# Minibinder mutations against a bacterial C_GCAxxG_C_C family protein

Target sequence: MDAKKAVKRHLMRGSCCSEALIRFGLELLQEDEDERLTSAASALCNGMFSGGVCGGLTGGCLLLGMVDRSAAPELCQEFCEWFEVTFASQYASIHCRDILGEDPWNKIERCQPMIMEIADKCQELLVEHGLIEEVEG

Starting binder sequence: MTIEELLESGRARIQNLVSGEEDEEEIVERAAQFIQLVKEFSGDDPEDIKEVYRMLKEVLGEELVEAVDEYLEENQ

Computed backbone of the complex, before any changes:
């Protein structure tokens, strides 16, 4: 599916970082909404509401684990390496407080594109590992 | 940063998209995001919400602002 559009829609509907990724994950798996799961995922948003580790990074790991627990160690290692190369060098941090900085527009100009790329990367990893079907465009 | 600074920086960003001849879909999406950012920053203060809409009508015109509202409804 178009992962970037899907997760962006969840963000626009008011889901926060990790919550949006899990809603995307449920949609990707063609599963019903799961309020307990999305509520639990929301606790990782905004660096656990403390400016800690990016909710896109932790939410992406949570998404990968949600799909296949036995594959999660390998998938998360690949995903975290990609995240560090792709974003940590650009923002000099994996922490929400540093990525957002002082400009509230960074939520739109940095975080949203980053979460869209994360959704796309997670789908790519899951397809490459044969855990979900590739959807033909 | 104050709400006034946020509104002014948002106006500049939307004007840059219009001046850069970006697709209407991208302008509509960014304007919708701007509205959401103002809501979050102000705690849904109705005066600030009215002001962002008034500003967007000045920059985009009423037809595009209606499209922004339709975009927000579709993503609820």
């Amino acid at each position: 599916m178009d992962a970037k559009k899907a997760v962006k829609r969840h963000l626009m509907r008011g889901s926060c970082c990790s919550e949006a990724l899990i809603r995307f994950g449920l949609e990707l798996l063609q599963e019903d909404e799961d309020e307990r799961l999305t509520s639990a995922a929301s606790a990782l948003c905004n660096g656990m509401f403390s400016g800690g580790v990016c909710g896109g990074l932790t939410g992406g790991c949570l998404l990968l684990g949600m799909v296949d627990r036995s594959a999660a160690p390998e998938l998360c290692q690949e995903f975290c390496e990609w995240f560090e190369v792709t974003f940590a060098s650009q923002y000099a941090s994996i922490h929400c407080r540093d990525i957002l900085g002082e400009d509230p527009w960074n939520k739109i100009e940095r975080c949203q594109p980053m979460i869209m790329e994360i959704a796309d990367k997670c789908q790519e990893l899951l397809v490459e590992h044969g855990l979900i079907e590739e959807v033909e465009g | 940063m104050t709400i006034e600074e946020l509104l002014e920086s948002g106006r500049a960003r939307i004007q840059n998209l219009v001046s850069g001849e970006e697709d209407e879909e991208e302008i509509v999406e960014r304007a919708a995001q701007f509205i959401q950012l103002v809501k979050e920053f102000s705690g849904d203060d109705p005066e600030d919400i009215k002001e962002v809409y008034r500003m967007l009508k000045e920059v985009l015109g009423e037809e595009l602002v209606e499209a922004v509202d339709e975009y927000l409804e579709e993503n609820q």

All structures and effects on binding described here were computed, not measured.

## 1. Q33M and E40D

Q33M with E40D lowered predicted affinity. Both mutations lay in binder helix 2. Methionine still packed against target M12 and I108, but replaced glutamine's hydrogen bond to Q112 with simple packing. The shorter aspartate lost the salt bridge to target K107, probably for lack of reach. Either loss could have mattered, and the starting design remained the parent.

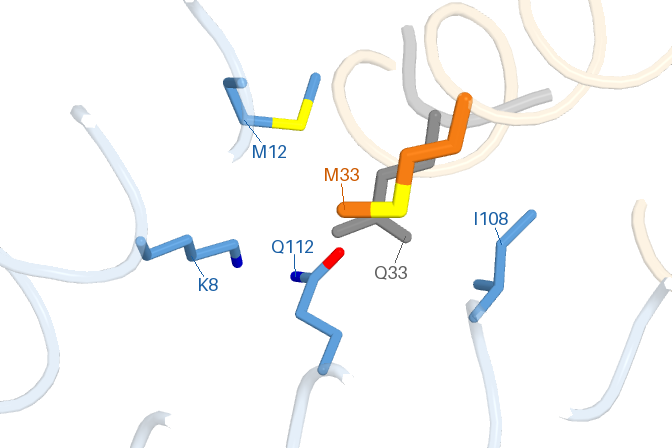
Q33M near target K8, M12, I108 and Q112, with the old side chain in gray, the new one in orange and target residues in blue. Only one of the repeated predictions is pictured each time, with dashes for its possible hydrogen bonds; a bond that most other predictions lack is treated as absent in the text.

## 2. L37F

The L37F candidate scored below the parent. Leucine in helix 2 had rested against a largely nonpolar patch formed by target P104, W105 and I108. Phenylalanine is also hydrophobic, but its rigid ring may have fitted less well. The complex could not be modelled reliably, so no new contacts were available to explain the result.

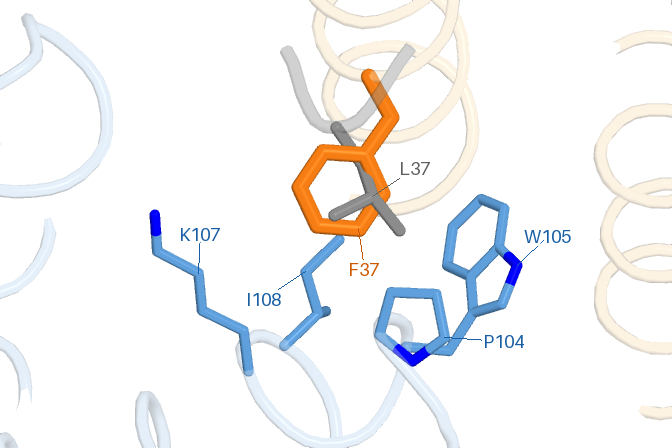
L37F beside target P104, W105, K107 and I108.

## 3. A32S, Q33P and L37K

Computed binding fell sharply with A32S, Q33P and L37K, and the binder's placement became uncertain. Binder A32 had only grazed target M12, whereas Q33 and L37 had been central to the interface. Proline tends to break helices, and lysine put a charge where leucine had met nonpolar surface; either could have been responsible.

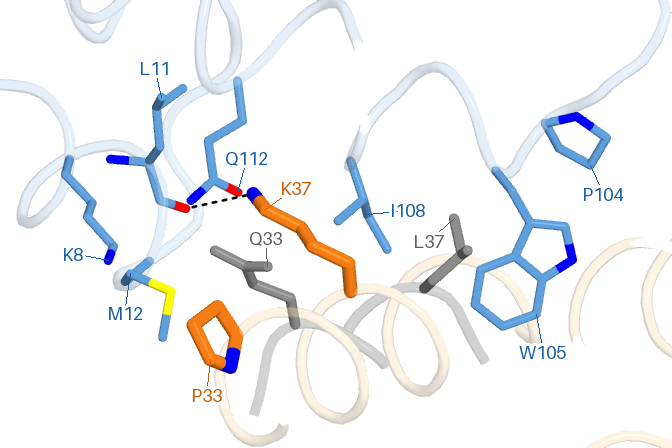
L37K and Q33P with target K8, L11, M12, P104, W105, I108 and Q112.

## 4. G10A and E25D

Together, G10A and E25D ranked lower than the parent. In helix 1, alanine turned a marginal contact with target W105 into packing, while neither acid at binder position 25 engaged the target consistently. These contacts did not account for the decline.

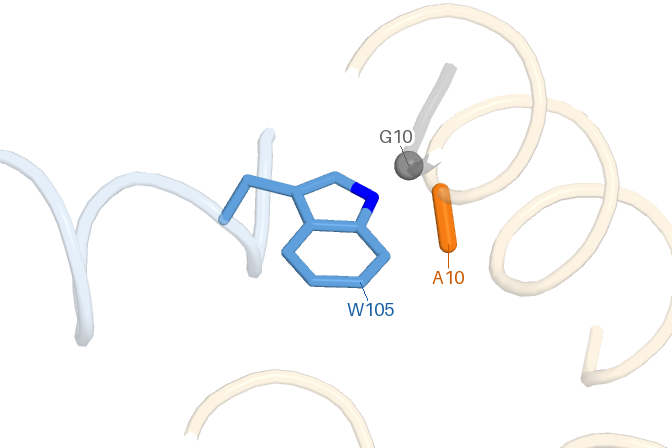
G10A next to target W105.

## 5. E25L, E29N and L37E

The candidate carrying E25L, E29N and L37E scored far below the parent. No dependable binding arrangement emerged. Binder E25 had had no lasting partner, but neutral asparagine could not reproduce the salt bridge from E29 to target K8. Glutamate at position 37 may also have been costly to bury against target P104, W105 and I108.

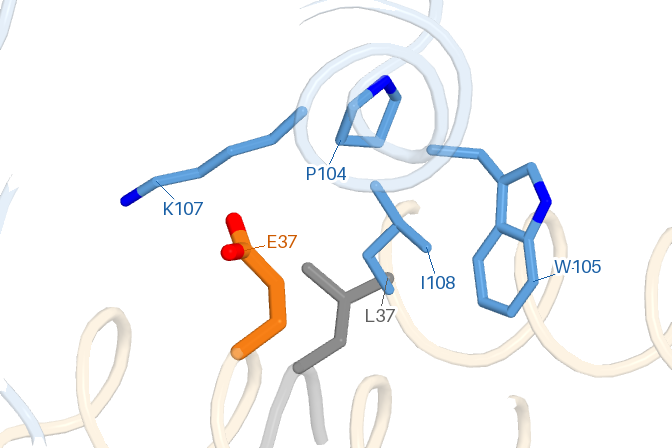
L37E facing target P104, W105, K107 and I108.

## 6. E29D and L37F

Predicted affinity was lower with E29D and L37F. Aspartate preserved the salt bridge to target K8, and this time phenylalanine could be placed, against the same target residues as leucine. Binder Q33 gained packing on target Q112, but binder L6 and F41 both lost target P104. The larger ring may have held these neighbors away, consistent with the decline for L37F alone.

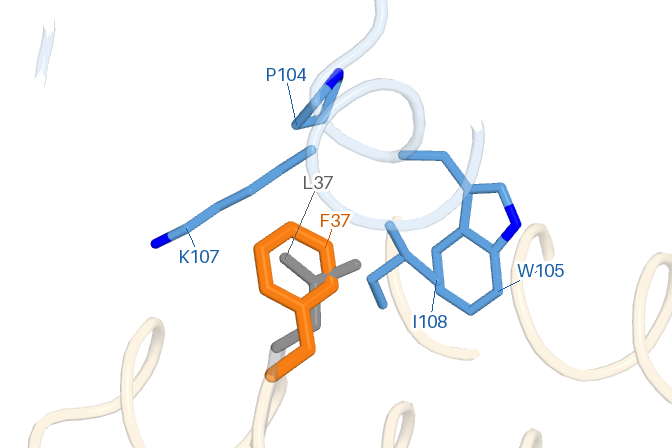
L37F among target P104, W105, K107 and I108.

## 7. A32I and Q36M

A32I and Q36M raised predicted affinity, and this candidate became the parent. In helix 2, isoleucine packed against target M12, which alanine had scarcely reached. Methionine at position 36 also packed there, though without glutamine's hydrogen bond to the M12 backbone, and binder E29 joined the cluster. Fuller burial of the hydrophobic M12 side chain plausibly outweighed the lost bond, although the mutations were not tested separately.

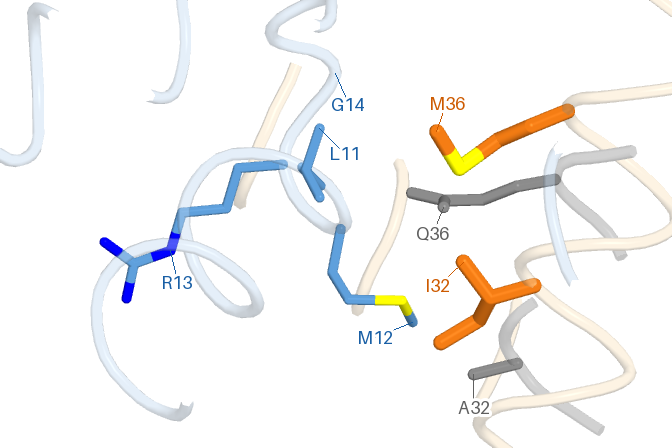
Q36M and A32I around target L11, M12, R13 and G14.

## 8. L37M and E40Q

With L37M and E40Q, computed binding went down. Methionine retained target P104, W105 and I108 but not K107, which leucine had also touched in this parent. Uncharged glutamine lost both the salt bridge and the packing that E40 had made with K107, a likely cost. Binder R30 reached target I108, while binder L6 and F41 again lost target P104.

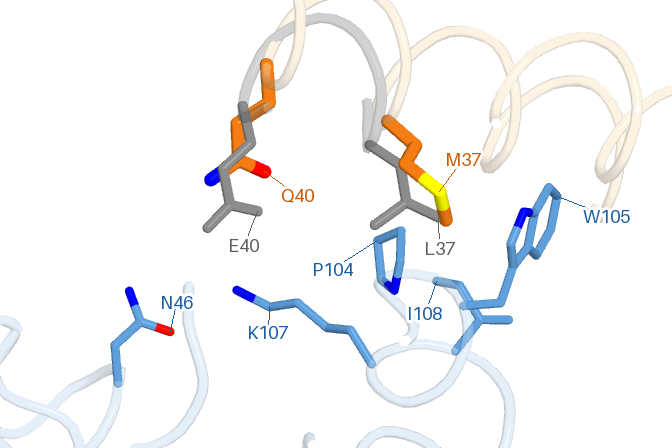
L37M and E40Q with target N46, P104, W105, K107 and I108.

## 9. R13K, Q33L and M36H

The combination of R13K, Q33L and M36H ranked higher and replaced the parent. Lysine in binder helix 1 kept the salt bridge to target D103 and the packing on W105, while binder R30 took over the bridge to target E109. Leucine at position 33 gave up the hydrogen bond to target Q112 but packed against L11, M12, I108 and Q112. Histidine exchanged packing on target M12 for packing on G14 and hydrogen bonds to the backbone of both.

Target W105 lost binder L6, S9 and L37 but gained I14, and binder F34 reached target I108. Broader nonpolar contact and the pairing of exposed backbone groups may both have helped, but no mutation could be credited individually.

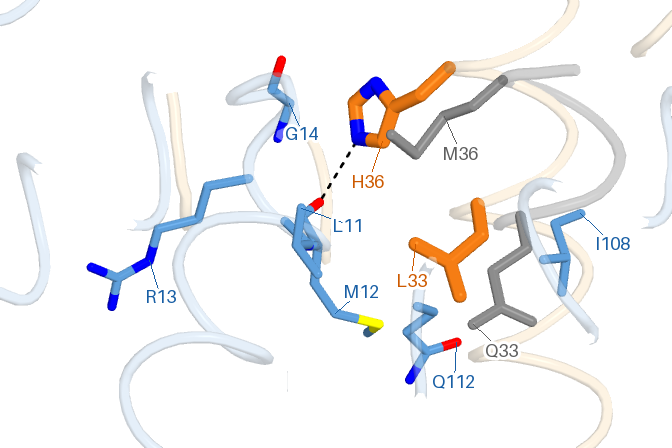
Q33L and M36H against target L11, M12, R13, G14, I108 and Q112.

## 10. K13L, E29D and R30Q

K13L, E29D and R30Q produced a large drop in predicted affinity. Aspartate still paired with target K8, and leucine still touched W105. However, the salt bridges from binder K13 to target D103 and from binder R30 to target E109 disappeared, with glutamine making only glancing contacts. Binder I14, L33 and H36 also lost contacts, despite gains such as a bridge from binder E26 to target K8. Removing the positive charges that faced the target's acids was a plausible cause.

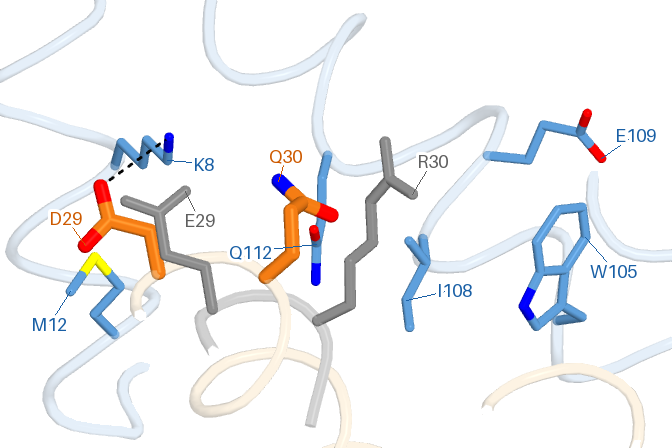
E29D and R30Q near target K8, M12, W105, I108, E109 and Q112.

## 11. E29M, H36V and E40I

The E29M, H36V and E40I candidate ranked much lower, and its position on the target was unresolved. In the parent, these binder residues had formed salt bridges to target K8 and K107 and hydrogen bonds to the backbone of M12 and G14. The nonpolar replacements could supply none of these, probably leaving polar target groups without partners.

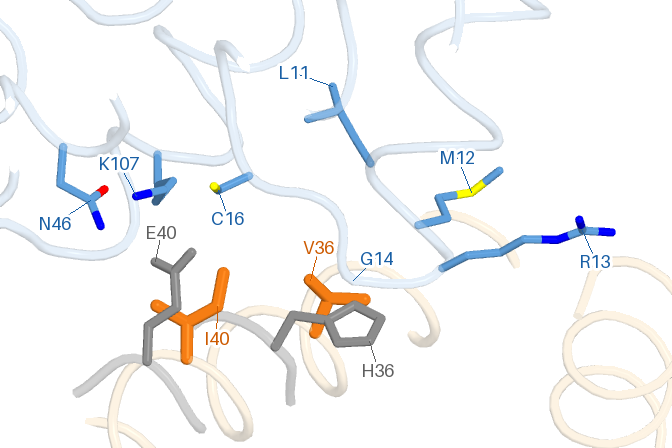
H36V and E40I with target L11, M12, R13, G14, C16, N46 and K107.

## 12. R30H, I32M and E40K

Computed binding went down steeply with R30H, I32M and E40K. Methionine maintained packing on target M12, but histidine touched I108 in place of arginine's contacts with W105 and E109. Lysine at position 40 lost the bridge to target K107, which would be expected to repel it. The binder also shifted, separating its L6, K13 and I14 from target P104, D103 and W105, respectively.

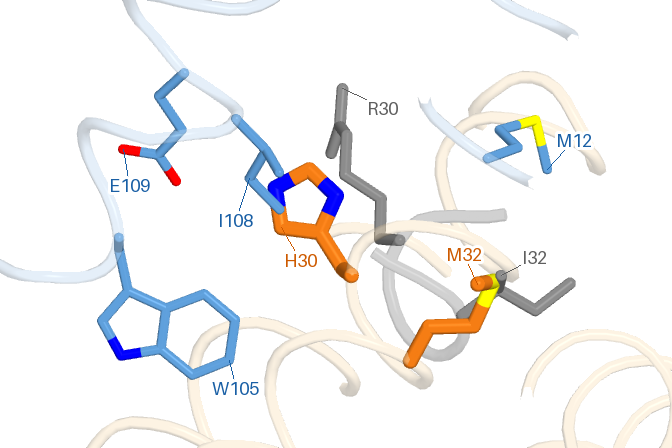
R30H and I32M beside target M12, W105, I108 and E109.

## 13. L33G and E40R

L33G with E40R scored below the parent. Without a side chain, binder position 33 lost its packing on target L11, M12 and Q112 and only brushed I108, probably leaving a gap. Arginine formed hydrogen bonds to the backbone of target G14 and S15, but the salt bridge to K107 was gone, as was the contact between binder L37 and that lysine.

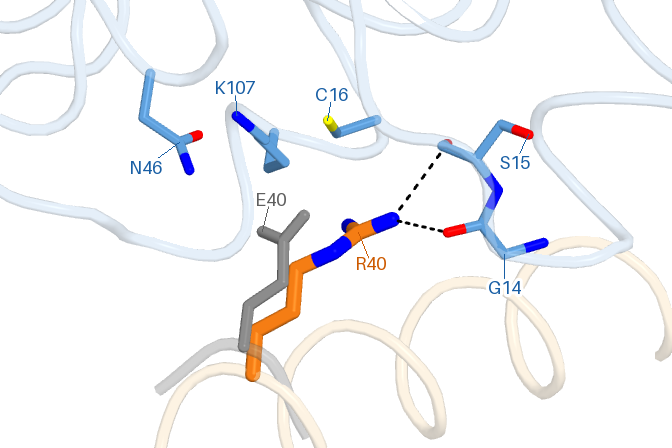
E40R near target G14, S15, C16, N46 and K107.

## 14. E29Q and Y71K

Predicted affinity declined with E29Q and Y71K. Glutamine stayed against target M12 but reduced the salt bridge with K8 to a hydrogen bond. In binder helix 4, tyrosine had also packed on target M12, whereas lysine found no stable partner. Both the lost charge pairing and the lost aromatic cover may have contributed.

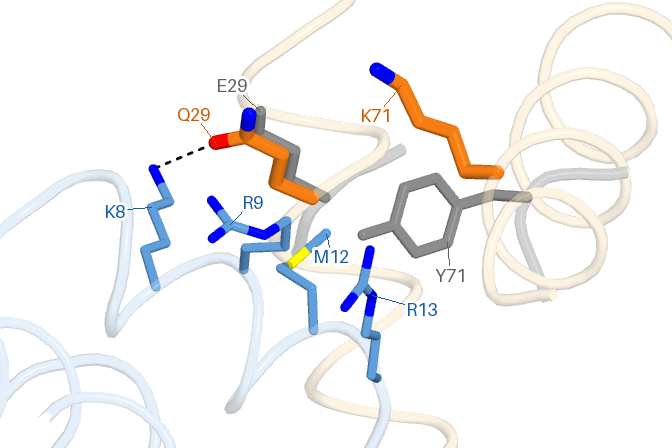
E29Q and Y71K with target K8, R9, M12 and R13.

## 15. L33I, E40K and Y71S

L33I, E40K and Y71S together ranked well below the parent. Isoleucine kept most of leucine's packing but missed target Q112. Lysine again forfeited the bridge to target K107, and the small serine no longer reached M12. Binder H36 also lost its hydrogen bond to target G14. The charge reversal and loss of the ring seemed likelier causes than the conservative change at position 33.

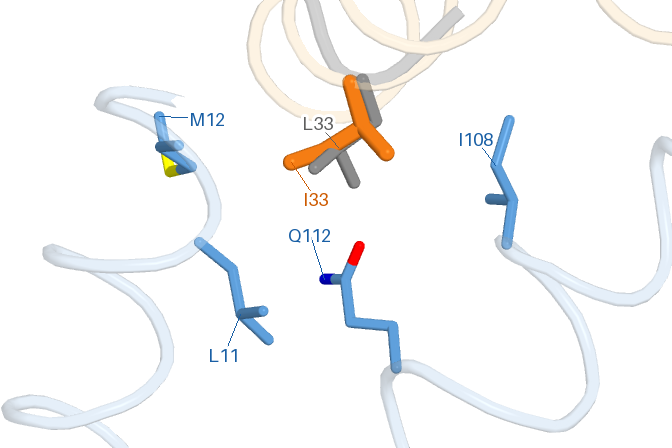
L33I against target L11, M12, I108 and Q112.

## 16. S9N

S9N scored above the parent and was carried forward. Serine in helix 1 had lain just at the edge of contact with target D103. Asparagine formed a hydrogen bond to D103 and packed against P104, suggesting that its longer side chain and amide donor better suited this acidic loop.

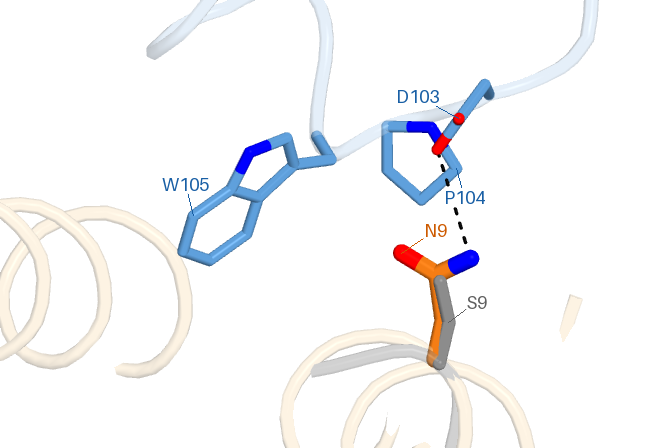
S9N beside target D103, P104 and W105.

## 17. A12D

A12D left computed binding essentially unchanged, and the parent was kept. Neither alanine nor aspartate at this helix 1 position contacted the target consistently, which probably explained why the added charge mattered little.

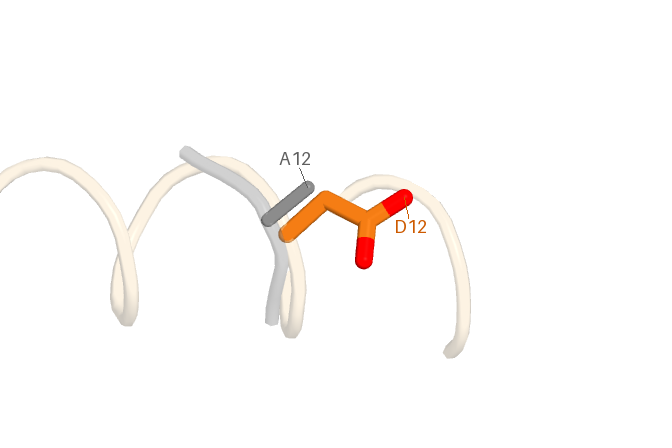
A12D, with no target residue close enough to be drawn.

## Final design and interface preferences

Candidate 16 was the best overall, with a confidently modelled interface and much higher predicted affinity than the starting design. It carried S9N, R13K, A32I, Q33L and Q36H, the last reached by way of methionine.

Final binder sequence: MTIEELLENGRAKIQNLVSGEEDEEEIVERAILFIHLVKEFSGDDPEDIKEVYRMLKEVLGEELVEAVDEYLEENQ

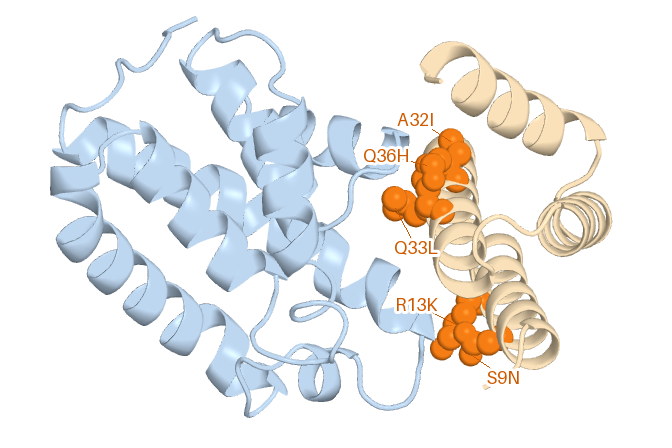
The final complex, with the target in pale blue, the binder in pale orange and side chains that differ from the start as orange spheres.

The predictions favored a hydrophobic center bordered by matched polar groups, although most positions were tested only in combination. Binder I32, L33 and Y71 covered target M12; binder L33 and F34 met target I108; binder I14 and F34 packed on target W105; and binder L6 and L37 lay against target P104. Every candidate that replaced L37 ranked lower.

Around this center, the predictions favored acids at binder positions 29 and 40 for target K8 and K107, and bases at positions 13 and 30 for target D103 and E109. Side chains able to hydrogen-bond suited position 9, opposite target D103, and position 36, opposite the backbone of target M12 and G14. They argued against proline or glycine at position 33, a ring or charge at 37, loss of the tyrosine at 71, neutralizing the salt-bridging residues, and shortening E40 or reversing its charge.